# Nanobody edits against an SGNH/GDSL hydrolase family protein

The target was an SGNH/GDSL hydrolase family protein from Actinomycetes.

Target sequence: MIRRAHDHGLQALGATILPFEGDSLGFYTPEREAARQALNRWIRTSGAYDGVVDFDAAVRDPQHPGRLLAAYDSGDGLHPNDAGMAAMAQAFPLKLLRR

Starting nanobody, numbered sequentially: QVQLVESGGGLVQAGGSLRLSCAASGRTFRISRMGWFRQAPGKEREIVGAILWMDEDTYYADSVRGRVTISRDYAQNTVYLQMNSLKPEDTAVYYCAAEVPKFLRKKPREDDFDYWGQGTQVTVSS

A model of the two together, with the target as the first chain:
């Protein structure tokens, strides 16, 4: 994906993976959270992307970073509600659109 | 909405060390990344480094890599710049800056930062 975007002269944007502790589907484990954090660190810092939309930071609970902020949780610990989706949309700064 | 105050600047001999502090106040929950910038006389302001507020991942400019460390104390809303092996060319006004949007450019740019401190002078004597 990233190499193909650069081959066609497109800017590569990454996005971080949202937290899912307490998800109703039971996918969370401490090992999967560690993997998510490691992948998010790589997404943020590897230099593979021209910019990163940090959705994780936009919707996570600052006091419990493995969880969605309660106000943004649709109720299943996994999907953001309307307020969470708005917060994710606001992660995209207007100054990026001006180039 | 966010106020930043730098401290810890001063005169230091070449080869010495200095730690700068930046205290953030106001709506600090909005901060995504904190940055340190510097401006030497007659030069453009340049990034020194940056730190993610929550995740603590850091970026350092090539000119200072290996000589500086950025850290933060989340509970005190404070970010630090530890500078070692200082050289006369490190003489500058050092600025703390805060970035609010949750978008991270590969190399942080000055115009990505929304709030700025007044600056603190660092002078490195030869």
């Amino acid at each position: 994906m990233i190499r193909r975007a650069h081959d066609h002269g497109l800017q590569a944007l990454g996005a971080t993976i949202l937290p899912f502790e307490g998800d109703s589907l039971g996918f969370y484990t401490p090992e999967r959270e560690a993997a998510r954090q490691a992948l998010n660190r790589w997404i943020r810092t590897s230099g593979a992307y021209d910019g990163v939309v940090d959705f994780d930071a936009a919707v996570r609970d600052p006091q419990h970073p493995g969880r969605l902020l309660a106000a943004y949780d649709s109720g299943d610990g996994l999907h953001p509600n309307d307020a969470g989706m708005a917060a994710m949309a606001q992660a995209f700064p207007l100054k990026l659109l001006r180039r | 909405q966010v106020q930043l105050v730098e401290s810890g600047g001063g005169l230091v001999q070449a080869g010495g060390s200095l730690r700068l502090s930046c205290a953030a106040s106001g709506r600090t929950f909005r901060i995504s990344r904190m940055g340190w910038f510097r401006q030497a006389p007659g030069k453009e302001r340049e990034i020194v480094g940056a730190i993610l507020w929550m995740d603590e991942d850091t970026y350092y400019a090539d000119s200072v890599r290996g000589r500086v460390t950025i850290s933060r104390d989340y509970a005190q809303n404070t970010v630090y710049l530890q500078m070692n092996s200082l050289k006369p060319e490190d003489t500058a006004v050092y600025y703390c800056a805060a970035e609010v949007p949750k978008f991270l450019r590969k190399k942080p740019r000055e115009d990505d930062f929304d709030y700025w401190g007044q600056g603190t002078q660092v002078t490195v004597s030869s």

All structures and binding outcomes described here were computed rather than measured.

## CDR3 periphery and CDR2

The first candidate, Asp111Trp in CDR3, ranked lower than the starting design, which remained the incumbent. Binder Asp111 had made a backbone hydrogen bond to target Lys95. The variant could not be placed reliably on the target, so a poor fit of the bulky indole was only a possible explanation.

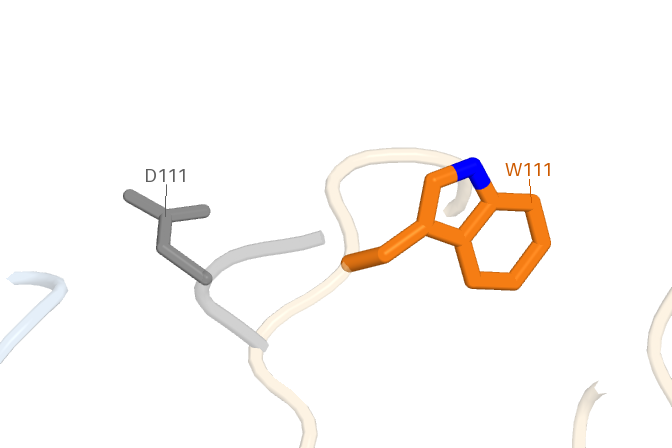
Asp111Trp laid onto the earlier pose, with the old side chain gray and the new one orange; target residues, blue in other close-ups, are too distant to appear. Each close-up shows one of several predicted models, with close polar atoms joined by dashes; the text counts only contacts that most of the models share.

With Met54Arg in CDR2, predicted affinity fell. The methionine had rested against target Arg60, and no dependable complex was obtained for its replacement. Bringing positive charges together may have been the cost.

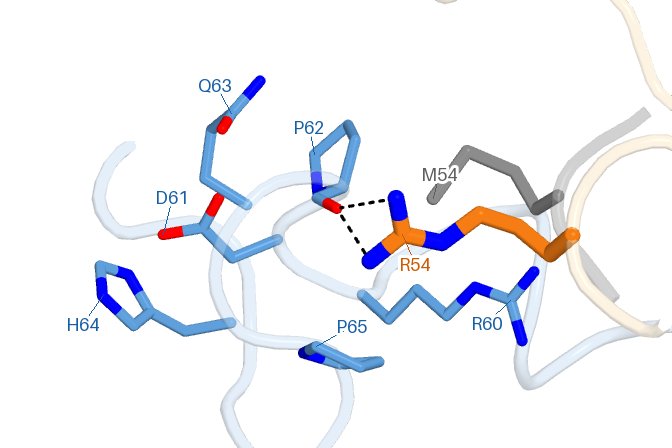
Met54Arg with the target stretch from Arg60 to Pro65.

Asp55Asn was predicted to impair binding. Binder Asp55 had formed a salt bridge with target Arg44. The new binding mode was uncertain, but asparagine is a neutral residue of similar size, which suggested that the charge mattered.

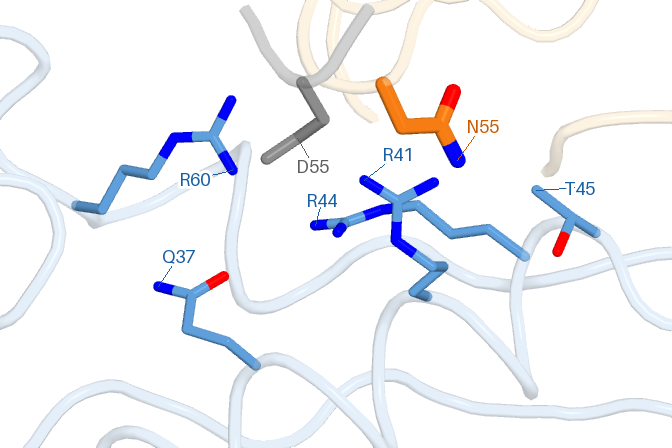
Asp55Asn with target Gln37, Arg41, Arg44, Thr45 and Arg60.

Asp55Glu ranked higher and became the incumbent. The glutamate lay against target Arg44, kept that salt bridge and added another to target Arg60. Its longer reach apparently outweighed a close approach to the like charge of target Asp56.

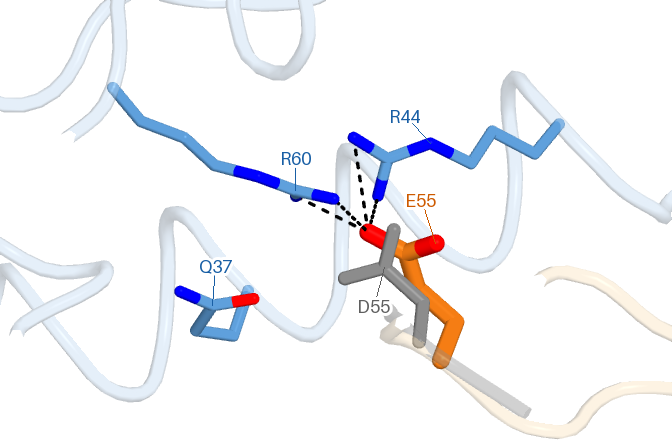
Asp55Glu with target Gln37, Arg44 and Arg60.

## The hydrophobic patch and the Arg41–Thr45 helix

A candidate combining Phe103Val and Leu104Phe was expected to be a far weaker binder. Binder Phe103 had covered a hydrophobic patch of target Leu13, Gly51, Val52, Val53, Pro93 and Leu96. Binder Leu104 had contacted target Arg44 and Asp54 while hydrogen bonding, backbone to backbone, with target Val52. No reliable complex emerged, and the effects of shrinking one side chain and enlarging the other could not be separated.

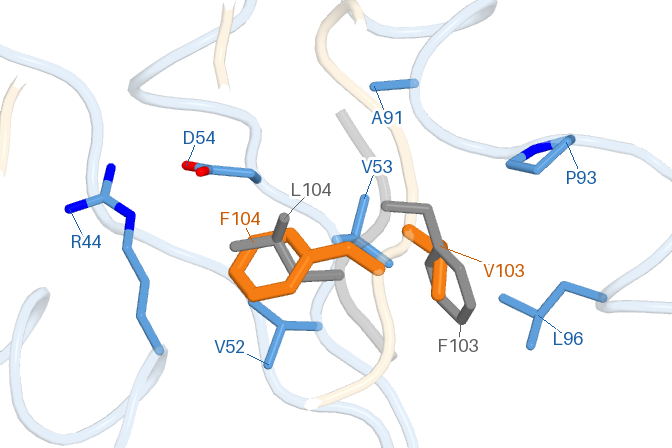
Phe103Val and Leu104Phe with target residues including Arg44, Val52, Val53, Pro93 and Leu96.

Predicted affinity fell sharply when Leu52Glu and Asp57Trp were made together. Binder Leu52 had only grazed target Arg44, whereas binder Asp57 had met target Thr45 and formed a salt bridge with target Arg41. Removing that acid or adding bulk might have hurt, but the variant's placement was uncertain and neither edit was tested alone.

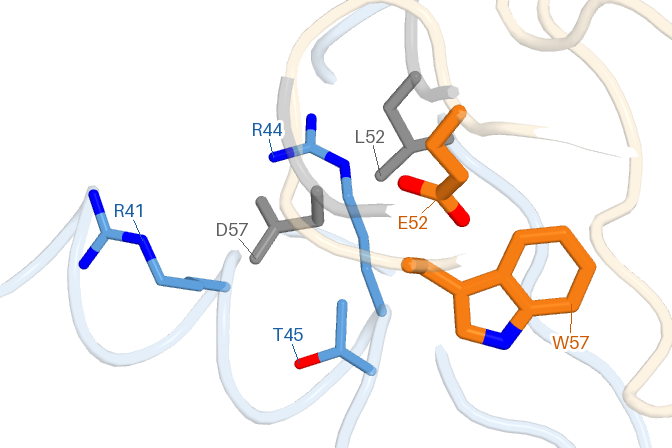
Leu52Glu and Asp57Trp with target Arg41, Arg44 and Thr45.

Lys102Tyr ranked lower than the incumbent. Like the lysine, the tyrosine made a main-chain hydrogen bond with target Asp54 and lay against target Asp54, Ala57, Ala58 and Ala91. These unchanged contacts did not explain the decline.

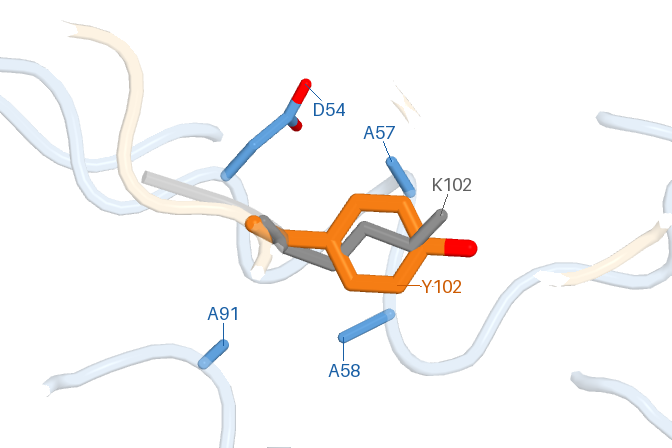
Lys102Tyr with target Asp54, Ala57, Ala58 and Ala91.

Phe103Leu left predicted affinity about the same and was not adopted. Leucine still reached target Gly51, Val52 and Leu96, but no longer Leu13, Val53 or Pro93. The main-chain hydrogen bond between binder Lys106 and target Asp50 also disappeared. The patch seemed to tolerate this smaller hydrophobic residue better than the lost contacts implied.

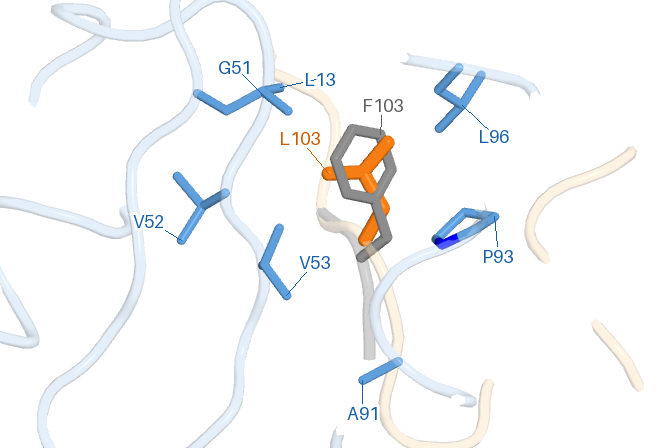
Phe103Leu with target residues including Leu13, Gly51, Val52, Val53, Pro93 and Leu96.

## Around target Lys95, Arg44 and Asp50

Asp111Thr ranked about level with the incumbent, which was retained. In that design the aspartate only brushed target Lys95, and the threonine made no persistent contact. There was probably little to lose by substituting another small polar residue.

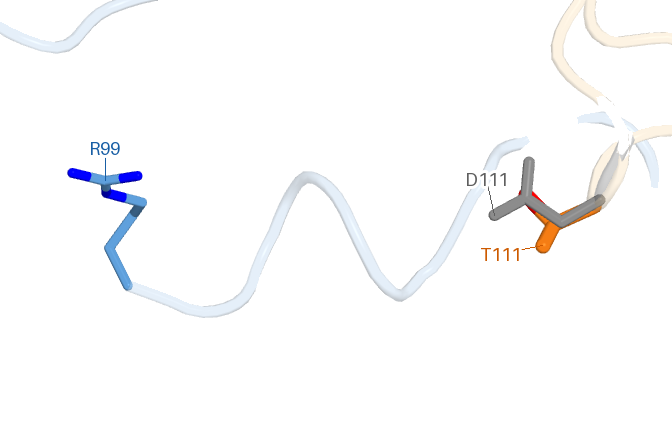
Asp111Thr with target Arg99.

Glu55Arg was predicted to impair binding severely. The edit removed the acid that had bridged target Arg44 and Arg60 and put a positive charge in its place. Although no trustworthy structure resulted, repulsion was a likely cause, consistent with the milder penalty for neutral asparagine.

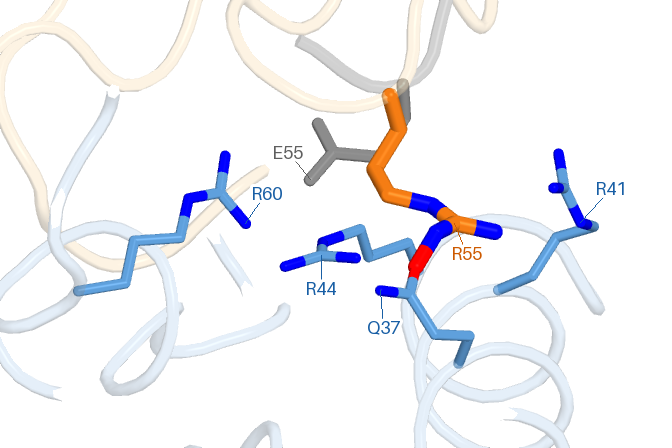
Glu55Arg with target Gln37, Arg41, Arg44 and Arg60.

The Leu104Asn candidate ranked far lower. Leucine had sat against target Arg44 and Asp54, with its backbone bonded to the target strand at Val52. Asparagine could in principle make the same bond, so the nonpolar side chain may have been what held the loop in place. The variant's geometry was too uncertain to confirm this.

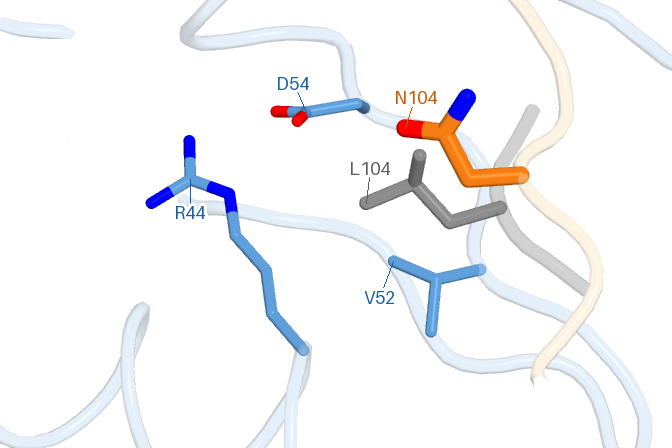
Leu104Asn with target Arg44, Val52 and Asp54.

With Lys107Arg, predicted affinity rose, and the edit was carried forward. Neither residue touched the target consistently, but neighbouring binder Lys106 gained contact with target Asp50. The benefit may therefore have come indirectly, through the shape of CDR3.

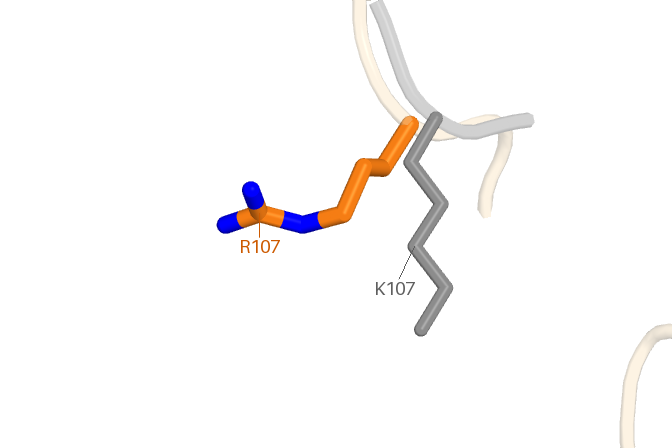
Lys107Arg, with no target residue near enough to draw.

## Around target Arg60 and Ala57

Met54Glu and Glu99Leu together were predicted to improve binding, and both entered the incumbent. Binder Met54 had lain against target Arg60 and Pro62, whereas the glutamate only skimmed target Arg41 and Arg60. Binder position 99 had no lasting target contact before or after.

The surrounding interface also shifted. Binder Phe29 reached target Pro62, and binder Glu55 gained contact with target Arg41 and Thr45 while giving up its salt bridge to target Arg60. Binder Asp57 lost its salt bridge to target Arg41, and binder Lys102 left target Ala57. An acid at binder position 54 plausibly suited this basic surface, where arginine had ranked lower, but neither edit could be credited alone.

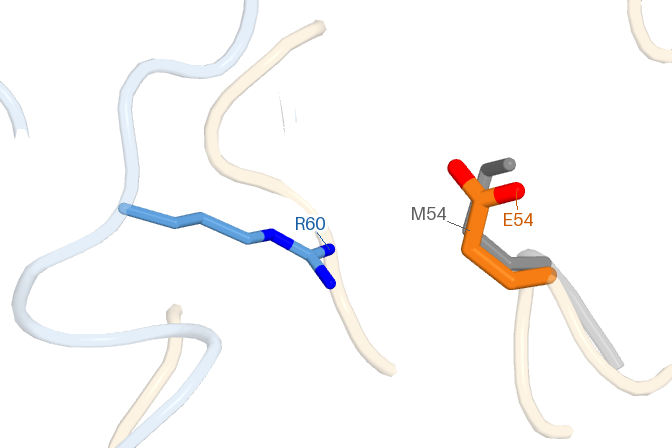
Met54Glu with target Arg60, the old binder laid onto the new pose.

The Pro101Ser candidate was expected to be a stronger binder and replaced the incumbent. Proline had touched target Ala57, while serine made no sustained contact. However, binder Lys102 now settled against target Ala57 and Ala58, and binder Glu54 formed a salt bridge with target Arg60, although binder Leu104 lost contact with target Asp54. Releasing proline's backbone constraint may have let the loops seat better.

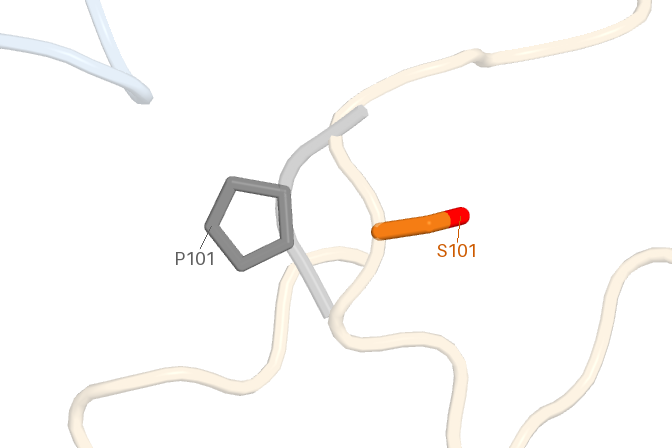
Pro101Ser, the old binder laid onto the new pose, with no target residue near enough to draw.

## The Leu10–Leu96 surface and the flanking basic residues

Phe103Ile caused a large fall in predicted affinity. Isoleucine kept target Val53, Pro93 and Leu96 and added Ala91, but lost Leu10, Leu13, Gly51 and Val52. A new hydrogen bond from binder Arg105 to the backbone of target Lys95 did not compensate. Since leucine had been tolerated in an earlier incumbent, branching next to the backbone was a likelier problem than size alone.

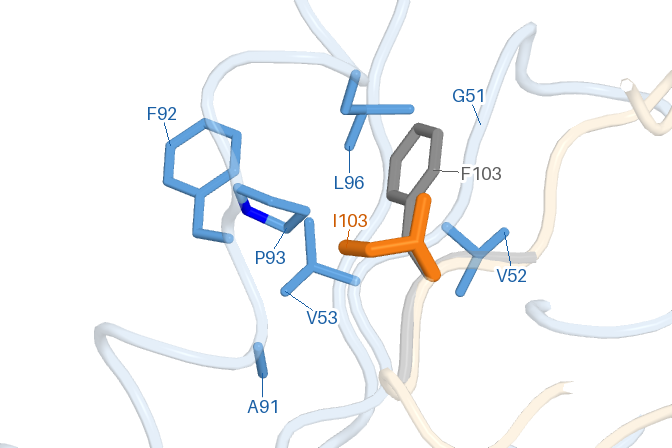
Phe103Ile with target residues including Gly51, Val52, Val53, Ala91, Pro93 and Leu96.

The pairing of Glu55Leu with Asp111Asn ranked far lower. Leucine preserved contact with target Arg41, Arg44 and Thr45 but could not form the salt bridge to Arg44. Asparagine lost the backbone hydrogen bond and salt bridge that binder Asp111 by then made with target Lys95. Binder Leu52 and Leu104 also parted from target Arg44, and binder Phe103 from target Leu10. Lost charge pairing was a plausible cause, though each edit's share was unknown.

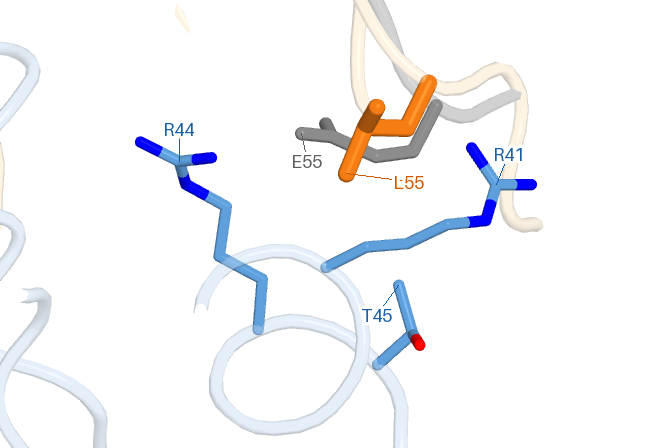
Glu55Leu with target Arg41, Arg44 and Thr45.

Arg105Val was predicted to impair binding greatly. Arginine had made only glancing contact with target Leu10, Asp50, Gly51 and Lys95, and valine still grazed Asp50 and Gly51. Such faint contacts did not account for so large a change.

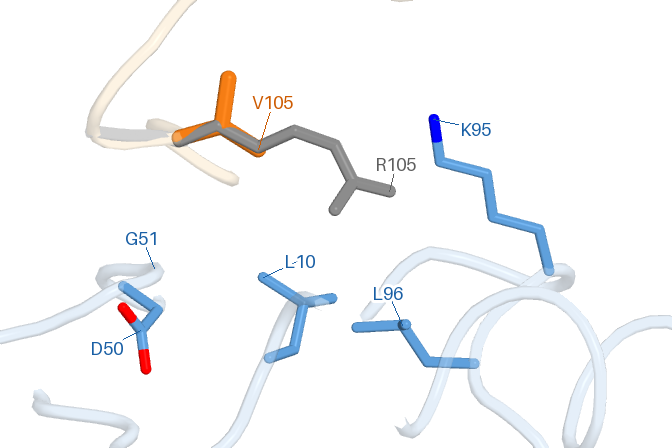
Arg105Val with target Leu10, Asp50, Gly51, Lys95 and Leu96.

## The interface as a whole

The best design carried Met54Glu, Asp55Glu, Glu99Leu, Pro101Ser and Lys107Arg. It ranked far higher than the starting nanobody, and its interface was predicted with confidence.

Final sequence: QVQLVESGGGLVQAGGSLRLSCAASGRTFRISRMGWFRQAPGKEREIVGAILWEEEDTYYADSVRGRVTISRDYAQNTVYLQMNSLKPEDTAVYYCAALVSKFLRKRPREDDFDYWGQGTQVTVSS

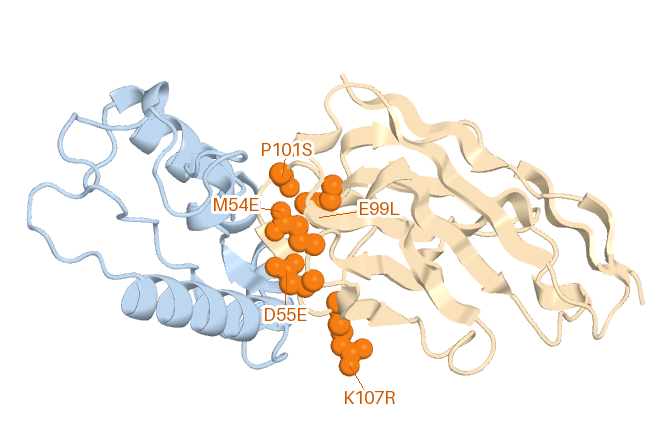
The final complex, with the target pale blue, the binder pale orange and side chains that differ from the start as orange spheres.

The predictions favored an acidic CDR2 facing the target's arginines. Glutamate was preferred at binder position 55, paired with target Arg44. Binder Glu54, introduced alongside Leu99, paired with target Arg60, while binder Leu52 and Asp57 rested on target Arg44 and Thr45, respectively.

In CDR3, they favored phenylalanine at 103 on the hydrophobic patch, with leucine tolerated, and leucine at 104. Binder Lys102, Leu104 and Lys106 made main-chain hydrogen bonds with target Asp54, Val52 and Asp50, respectively, and binder Asp111 met target Lys95. Serine at 101 and arginine at 105 and 107 were preferred despite little direct contact.

The binder changes to avoid, according to these predictions, were arginine at 54 or 55, a neutral residue at 55, tyrosine at 102, β-branching at 103, polar asparagine at 104, valine at 105 and bulky tryptophan at 111.